The target is a PEGA domain-containing protein from Corallococcus.

Target sequence: MDFRRNSFLWFVFVTTVLLLRAGNPVGAGVFATVALAGRWAYFRITQGPPPTSDTLLGAYEAPPPPPAEEALKTEWITKRELGILAAVAVVGGVLYLTRDKGGFIHVVGSNLHVSVDDERVEPLHRVDRHLTYRVPSGSHRVGLYDPAVGGSGRRLQVDVREGEAFMLSTSPDLCIVQVDMATLKYGQPLRQDKVALPVLARFTEPLTPVRIPPNAFLDVAELPATHSKGPSPSLLTLIPCPQAQDDRSAWDAVRTNIPIVHVWAWRAGYTDTQPAQARETPP

Starting minibinder sequence: SEKLAQAEKIHNRFMAQYKRDLKEAQASGDEEAIERVLRKRREFDPAFGELVPEISEEEAAAQ

Predicted structure:
């Protein structure tokens, strides 16, 4: 088996499989197509055109190709064409890898939609009253509008870096709070001599985009089953703004509003108020 | 303590099924299937349905 000939095909096959396993079928298809097209072009250039009937009938009568000049000229043109194709592939690959992936805006609380720089943008997807929008990187004027009425809404300035995500409540009465899940869902021990409430942040300005921290989630359903490394998972959730003014009232609101958080809180020792799930189950 | 472990197991089972069902419903593009999944979630987790002022009165009146 010719290892050098098969190395290219084997590399293309392995890379394509890895892209498919990563869940990127478009990338796999593009890579495989470009790689095989380049191989086909390479063989066409190095092998020359197929022989014509002149070659078959009168091969010895065809003028012998000038060995040095024609071969050198053809080889030099072929090497130049290969160099151009490689340069195009490298430039194309760099442009693709460095393209602006933008950021995200999560609108929570109503059917209000986002406009970016006074242009209406379609949501990437919708789960109930949670709309997700992709926006380009940069400084943007973000507006909220009702798609049914088309009225102009509140306008906000947002500076979006690549890969950042923002959460925005559409209600002036709801504020965002961030709750640490380390002791709650993931069972890290509560320190006996001091009790720090699991409130990491309170965002008391309503209708203001909040940058979503690393490893933060907007729904308890999205929390990972286990946590092994990196930042502890946290939950961003909405509470009435009057309760967001201090850590105690914010904690009490979150614990009361989300039943599983109440269960975790009692297990972890944050509250001695028994959750309903524990009170009404007979032996 | 056994009752709390049971409650958490029920929650985890529901949320795993919910995520699967929602992904399948969204892939189908069937709005009724999506709404059925979301209704189950609201019944299981009442706070989910209360995070947003209900626009359903306007929607119902428009019907």
């Amino acid at each position: 088996m010719d290892f050098r000939r098969n190395s290219f095909l084997w590399f293309v096959f392995v890379t394509t499989v890895l892209l498919l396993r990563a869940g990127n079928p478009v990338g796999a298809g593009v890579f495989a197509t470009v790689a095989l097209a380049g191989r086909w072009a390479y063989f066409r250039i190095t092998q020359g055109p197929p022989p014509t009937s002149d070659t078959l009938l009168g091969a010895y009568e065809a003028p012998p190709p000038p060995p040095a000049e024609e071969a050198l000229k053809t080889e030099w043109i072929t090497k130049r064409e290969l160099g151009i194709l490689a340069a195009v592939a490298v430039v194309g690959g760099v442009l693709y890898l460095t393209r602006d992936k933008g950021g995200f805006i999560h609108v929570v609380g109503s059917n209000l939609h986002v406009s970016v720089d006074d242009e209406r943008v379609e949501p990437l997807h919708r789960v109930d009253r949670h709309l997700t929008y992709r926006v380009p990187s940069g400084s943007h004027r973000v507006g909220l509008y009702d798609p049914a009425v088309g009225g102009s809404g509140r306008r906000l300035q947002v500076d979006v870096r690549e890969g950042e995500a923002f959460m925005l409540s559409t209600s002036p009465d709801l504020c965002i709070v961030q709750v640490d899940m380390a002791t709650l869902k993931y069972g890290q021990p509560l320190r006996q001599d001091k009790v720090a409430l699991p409130v990491l942040a309170r965002f008391t300005e309503p209708l203001t985009p909040v940058r979503i921290p690393p490893n933060a989630f907007l729904d308890v359903a999205e929390l990972p089953a286990t946590h092994s490394k990196g930042p502890s998972p946290s939950l961003l959730t909405l509470i009435p703004c009057p309760q967001a003014q201090d850590d105690r009232s914010a904690w009490d609101a979150v614990r009361t509003n989300i039943p599983i958080v109440h269960v975790w809180a009692w297990r972890a020792g944050y509250t001695d108020t028994q959750p309903a799930q524990a009170r009404e189950t007979p032996p | 303590s056994e009752k709390l472990a049971q409650a958490e197991k029920i929650h985890n089972r529901f949320m795993a099924q919910y995520k699967r069902d929602l992904k399948e419903a969204q892939a189908s593009g069937d709005e009724e299937a999506i709404e059925r999944v979301l209704r189950k979630r609201r019944e299981f987790d009442p706070a989910f349905g209360e995070l947003v002022p209900e626009i359903s009165e306007e929607e119902a009146a428009a019907q």

All structures and binding effects described here are predicted by computation, and none has been measured.

The first round changes the binder's lysine 19 to arginine and isoleucine 55 to glutamate, and the predicted effect on binding is unfavorable. In the starting design, Lys19 on helix 1 forms a hydrogen bond to the backbone of target Ala221, while Ile55 on helix 2 rests against target Asn111. The variant cannot be placed reliably on the target, so neither substitution can be singled out. The starting sequence remains the working design.

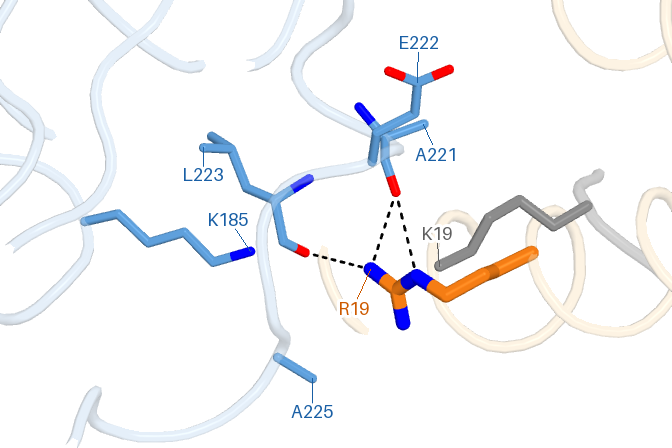
Lysine 19 to arginine near target Ala221 and Glu222, with the old side chain in gray, the new one in orange and target residues in blue. In every panel, a dashed line is a polar contact in that particular model; the text goes by what most predictions agree on, which may be fewer bonds.

With lysine 19 changed to isoleucine and arginine 42 to asparagine, the design is predicted to be a weaker binder. Isoleucine has no side-chain donor for the hydrogen bond to target Ala221, and neutral asparagine cannot replace the salt bridge from Arg42, on helix 2, to target Asp128. Either loss could matter, but no dependable structure emerges to confirm it.

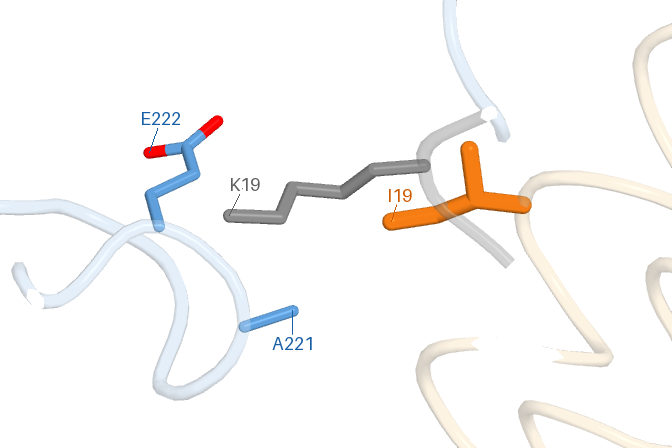
Lysine 19 to isoleucine, beside target Ala221 and Glu222.

Changing arginine 41 to tyrosine and valine 52 to glutamine, both on helix 2, loosens the modelled grip. Arg41 pairs with target Asp219 in the working design, and Val52 lies against target Arg129. The variant's placement is uncertain, although giving up a positive charge opposite an aspartate is a plausible cost.

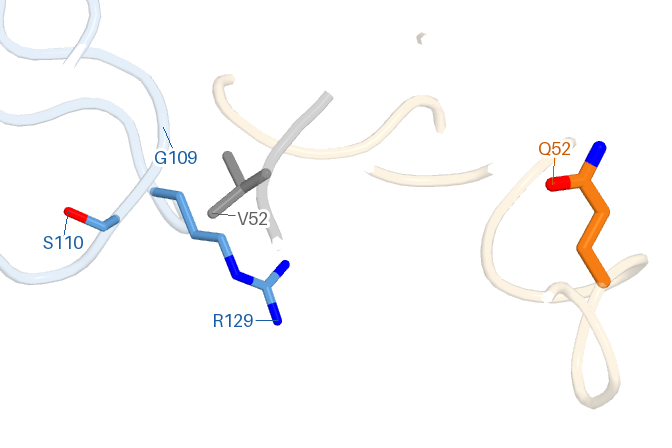
Valine 52 to glutamine, overlaid on the earlier pose near target Gly109, Ser110 and Arg129.

For alanine 7 to histidine with glutamine 26 to tyrosine, the prediction is looser binding. On helix 1, Ala7 only grazes target Gln277, whereas Gln26 donates a hydrogen bond to the backbone of target Arg126. The bulkier rings may fit these sites poorly, but the variant has no reliable pose in which to check.

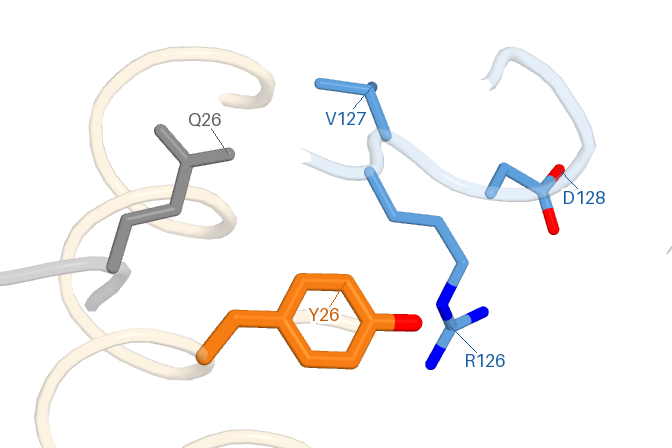
Glutamine 26 to tyrosine, overlaid on the earlier pose near target Arg126, Val127 and Asp128.

The next round pairs methionine 15 to arginine with lysine 19 to isoleucine, and the computed verdict is unfavorable. Both original side chains meet target Ala221, Met15 through packing and Lys19 through its hydrogen bond. The new contacts are unresolved, though a charged arginine is probably a poorer partner than methionine for a small nonpolar residue.

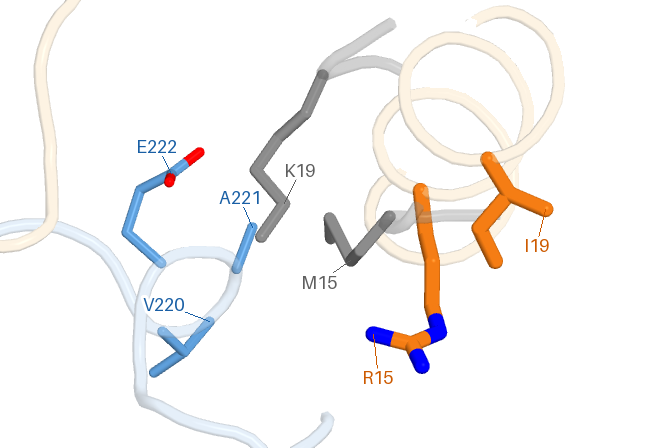
Methionine 15 to arginine and lysine 19 to isoleucine, beside target Val220, Ala221 and Glu222.

A variant carrying valine 52 to tyrosine and serine 56 to isoleucine is predicted to be a far stronger binder. The binder shifts on the target: position 52 leaves target Arg129 for Val263, and Ile56 lies against target Trp266, where serine had no steady partner. Binder Phe48 now meets target Pro259 and Ile260, while the Lys19 hydrogen bond and the contact of binder Ala47 with target Asn257 disappear. Helix 2 appears to gain by covering a hydrophobic face of the target with nonpolar side chains. Both substitutions enter the working design.

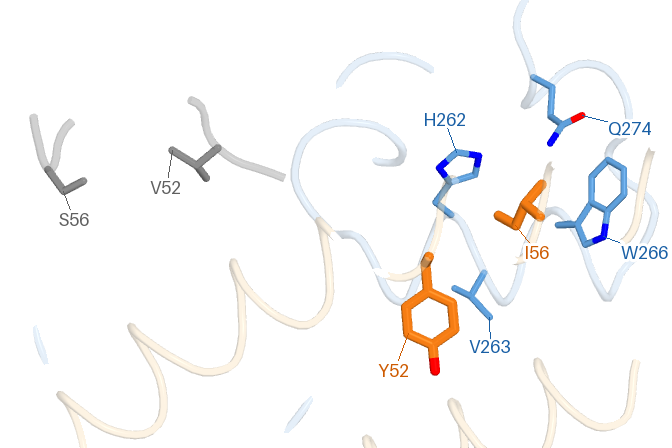
Valine 52 to tyrosine and serine 56 to isoleucine near target His262, Val263 and Trp266, with the old binder overlaid on the new pose.

The predicted grip loosens sharply on changing histidine 11 to arginine and alanine 60 to tyrosine. His11 on helix 1 sits against target Ile260, and Ala60 on helix 2 against target Trp266. Both replacements are larger and might crowd this hydrophobic face, but the model settles on no trustworthy arrangement.

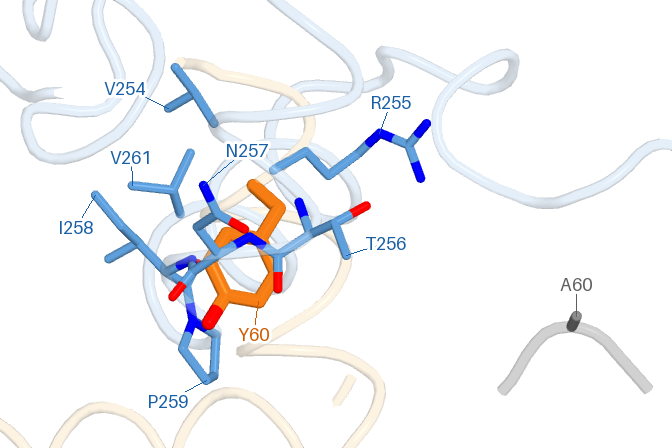
Alanine 60 to tyrosine, overlaid on the earlier pose, with target residues including Arg255, Asn257 and Pro259.

As for glutamate 2 to serine with histidine 11 to asparagine, the variant is expected to bind more loosely. Binder position 2 has no steady target contact before or after. Asn11 still touches target Ile260, and binder Lys19 regains its hydrogen bond to target Ala221. The contacts thus offer no clear explanation, though a small amide may cover isoleucine less well than a histidine ring does.

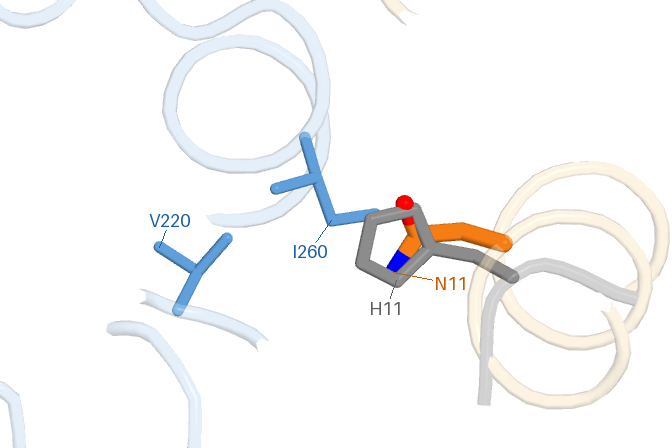
Histidine 11 to asparagine, beside target Val220 and Ile260.

Glutamate 8 to tyrosine is evaluated together with phenylalanine 48 to isoleucine, and the prediction is strongly unfavorable. Glu8 on helix 1 makes a hydrogen bond to target Trp264 and a salt bridge to target Arg267, while Phe48 covers target Pro259 and Ile260. Removing both the charge and the phenyl ring may undo two neighboring anchors, and the variant finds no convincing position.

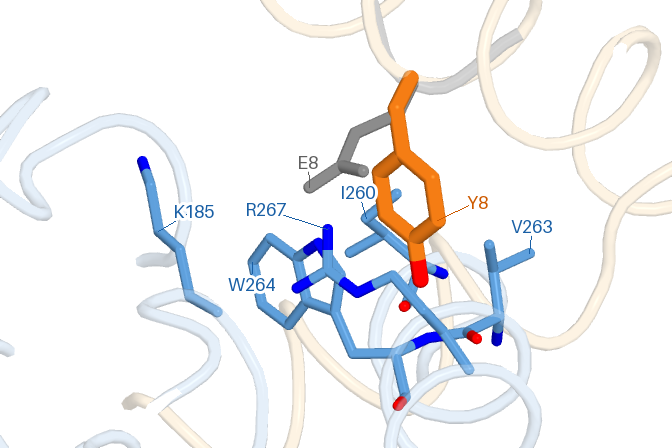
Glutamate 8 to tyrosine, overlaid on the earlier pose near target Val263, Trp264 and Arg267.

Changing asparagine 12 to serine and lysine 19 to methionine gives a stronger predicted binder. Asn12 on helix 1 only brushes target Lys185, and Ser12 has no steady partner. Lys19 by now scarcely reaches target Ala221 and Glu222, whereas Met19 settles against both, and binder Glu8 gains packing with target Trp264. A flexible, uncharged chain may suit position 19 in the shifted pose, although its effect is not isolated. Both substitutions are carried forward.

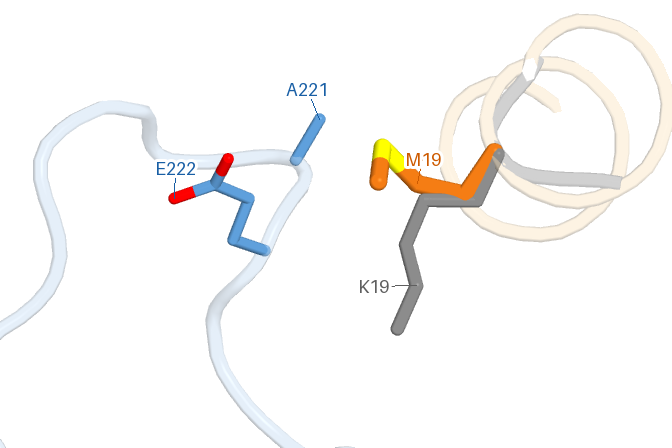
Lysine 19 to methionine, beside target Ala221 and Glu222.

With methionine 19 to glutamate and leucine 38 to arginine, the computed grip becomes much looser. The binder adopts a different pose, in which neither new residue has a steady contact. Met19 had packed beside target Glu222, which could repel a glutamate, and Leu38 on helix 2 had covered target Val127, a poor match for a charge.

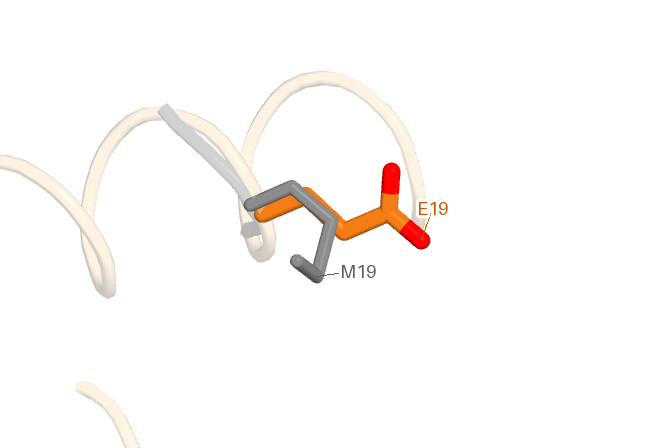
Methionine 19 to glutamate, with the old binder overlaid on the new pose and no target residue close enough to draw.

For phenylalanine 48 to leucine with glutamine 63 to isoleucine, much looser binding is predicted. Phe48 contacts target Pro259, Ile260 and Val263 in the working design, while Gln63, at the binder's tip, merely skims target Trp266. Loss of the well-packed ring seems the likelier cause, although the variant's structure is too uncertain to say.

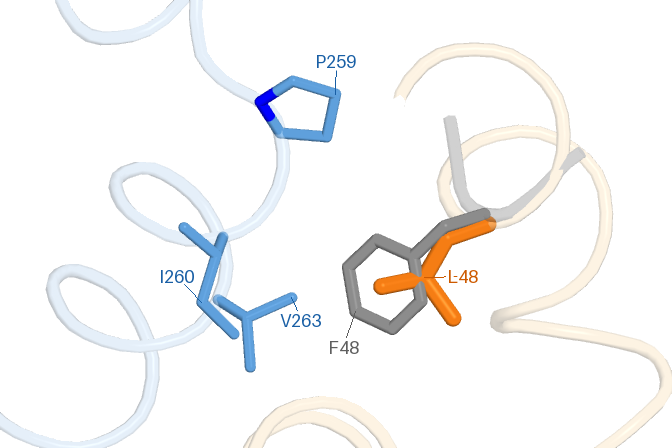
Phenylalanine 48 to leucine, overlaid on the earlier pose near target Pro259, Ile260 and Val263.

The round combining glutamate 8 to methionine and arginine 42 to aspartate is computed to be strongly unfavorable. Met8 keeps the packing against target Val263, Trp264 and Arg267 but loses the salt bridge. The pose shifts, and binder Asp42 pairs with target Arg129, whereas Arg42 had paired with target Asp128. Binder Gln26 gains a hydrogen bond to the backbone of target Arg126, but Met19 loses touch with target Glu222 and Ala60 with target Trp266. The new polar contacts apparently do not repay these losses.

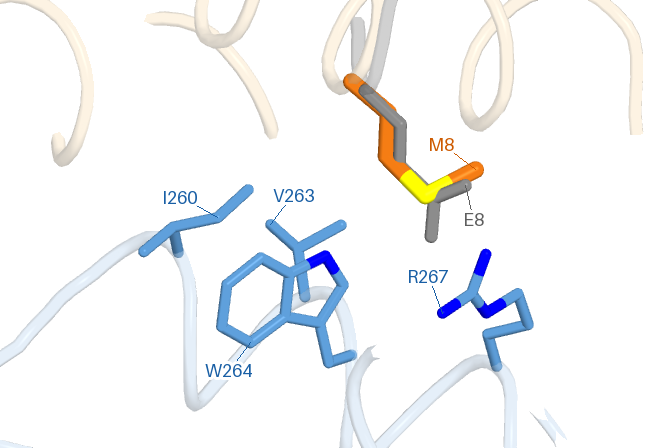
Glutamate 8 to methionine, beside target Ile260, Val263, Trp264 and Arg267.

The variant with isoleucine 34 to valine and tyrosine 52 to valine is modelled as a stronger binder. Val34 on helix 2 lightly touches target Arg126, where Ile34 had no steady contact. Val52 retains tyrosine's packing against target Pro259, His262 and Val263 but lacks its hydrogen bond to His262. These contacts do not readily explain the gain. They do suggest that the tyrosine is dispensable, and hence that Ile56, introduced alongside it, may be what sustains the shifted pose. Both valines join the working design.

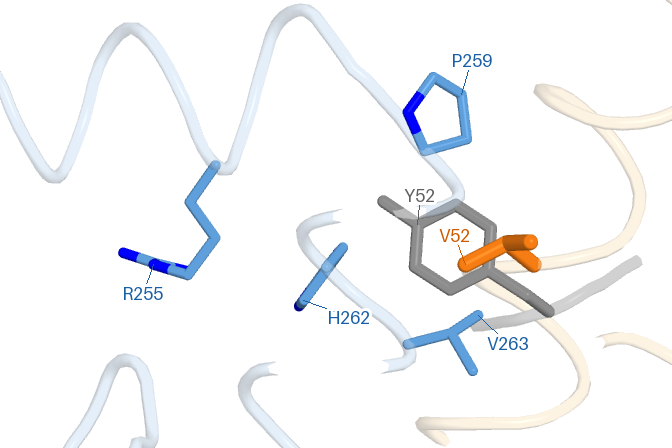
Tyrosine 52 to valine, beside target Pro259, His262 and Val263.

On changing arginine 41 to asparagine and phenylalanine 48 to tryptophan, the expected grip loosens greatly. Asparagine cannot keep the salt bridge to target Asp219, and tryptophan may be too large for the site on target Pro259 and Ile260. No reliable complex is available to separate these explanations, and the working design is retained.

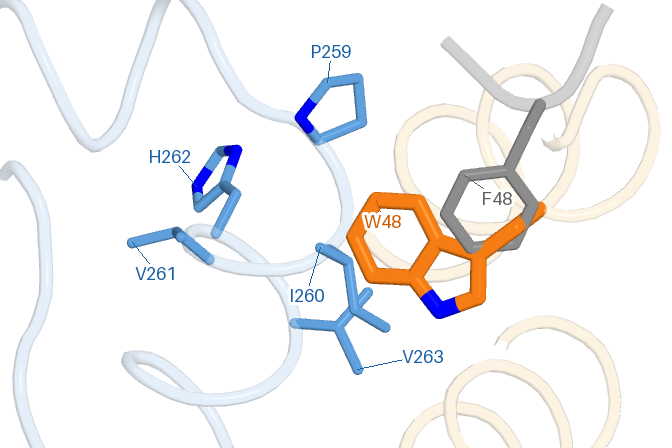
Phenylalanine 48 to tryptophan, overlaid on the earlier pose near target Pro259, Ile260 and Val263.

The best design overall therefore carries asparagine 12 to serine, lysine 19 to methionine, isoleucine 34 to valine and serine 56 to isoleucine, with position 52 back at its original valine. Its interface is modelled with confidence, and it is predicted to bind far better than the starting design.

Final sequence: SEKLAQAEKIHSRFMAQYMRDLKEAQASGDEEAVERVLRKRREFDPAFGELVPEIIEEEAAAQ

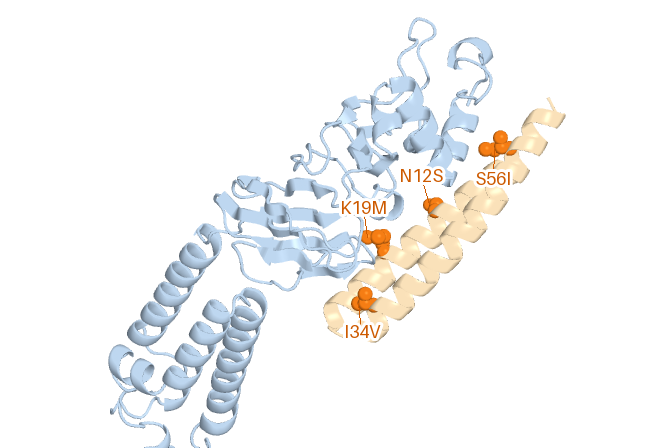
The final complex, with the target in pale blue, the binder in pale orange and side chains that differ from the start as orange spheres.

The predictions favor a binder that covers the target's helical face from Pro259 to Trp266 with mostly nonpolar side chains. On the binder, this means phenylalanine at 48, a compact valine at 52 and isoleucine at 56, supported by Leu4, His11 and Ala60. Further packing comes from binder Met15, Tyr18 and Met19 around target Ala221, and from binder Leu22 and Leu38 on target Val127. Complementary charges complete the interface, with binder Glu8 facing target Arg267, Arg41 facing target Asp219 and Arg42 facing target Asp128.

The predictions disfavor variants that remove or reverse those charges, introduce arginine at binder positions 11, 15 or 38 or glutamate at 19, or exchange Phe48 for an aliphatic chain or a larger ring. Because the substitutions come in pairs, each of these cautions is an inference. Taken together, they favor extending hydrophobic contact toward target Trp266 while keeping the salt bridges intact.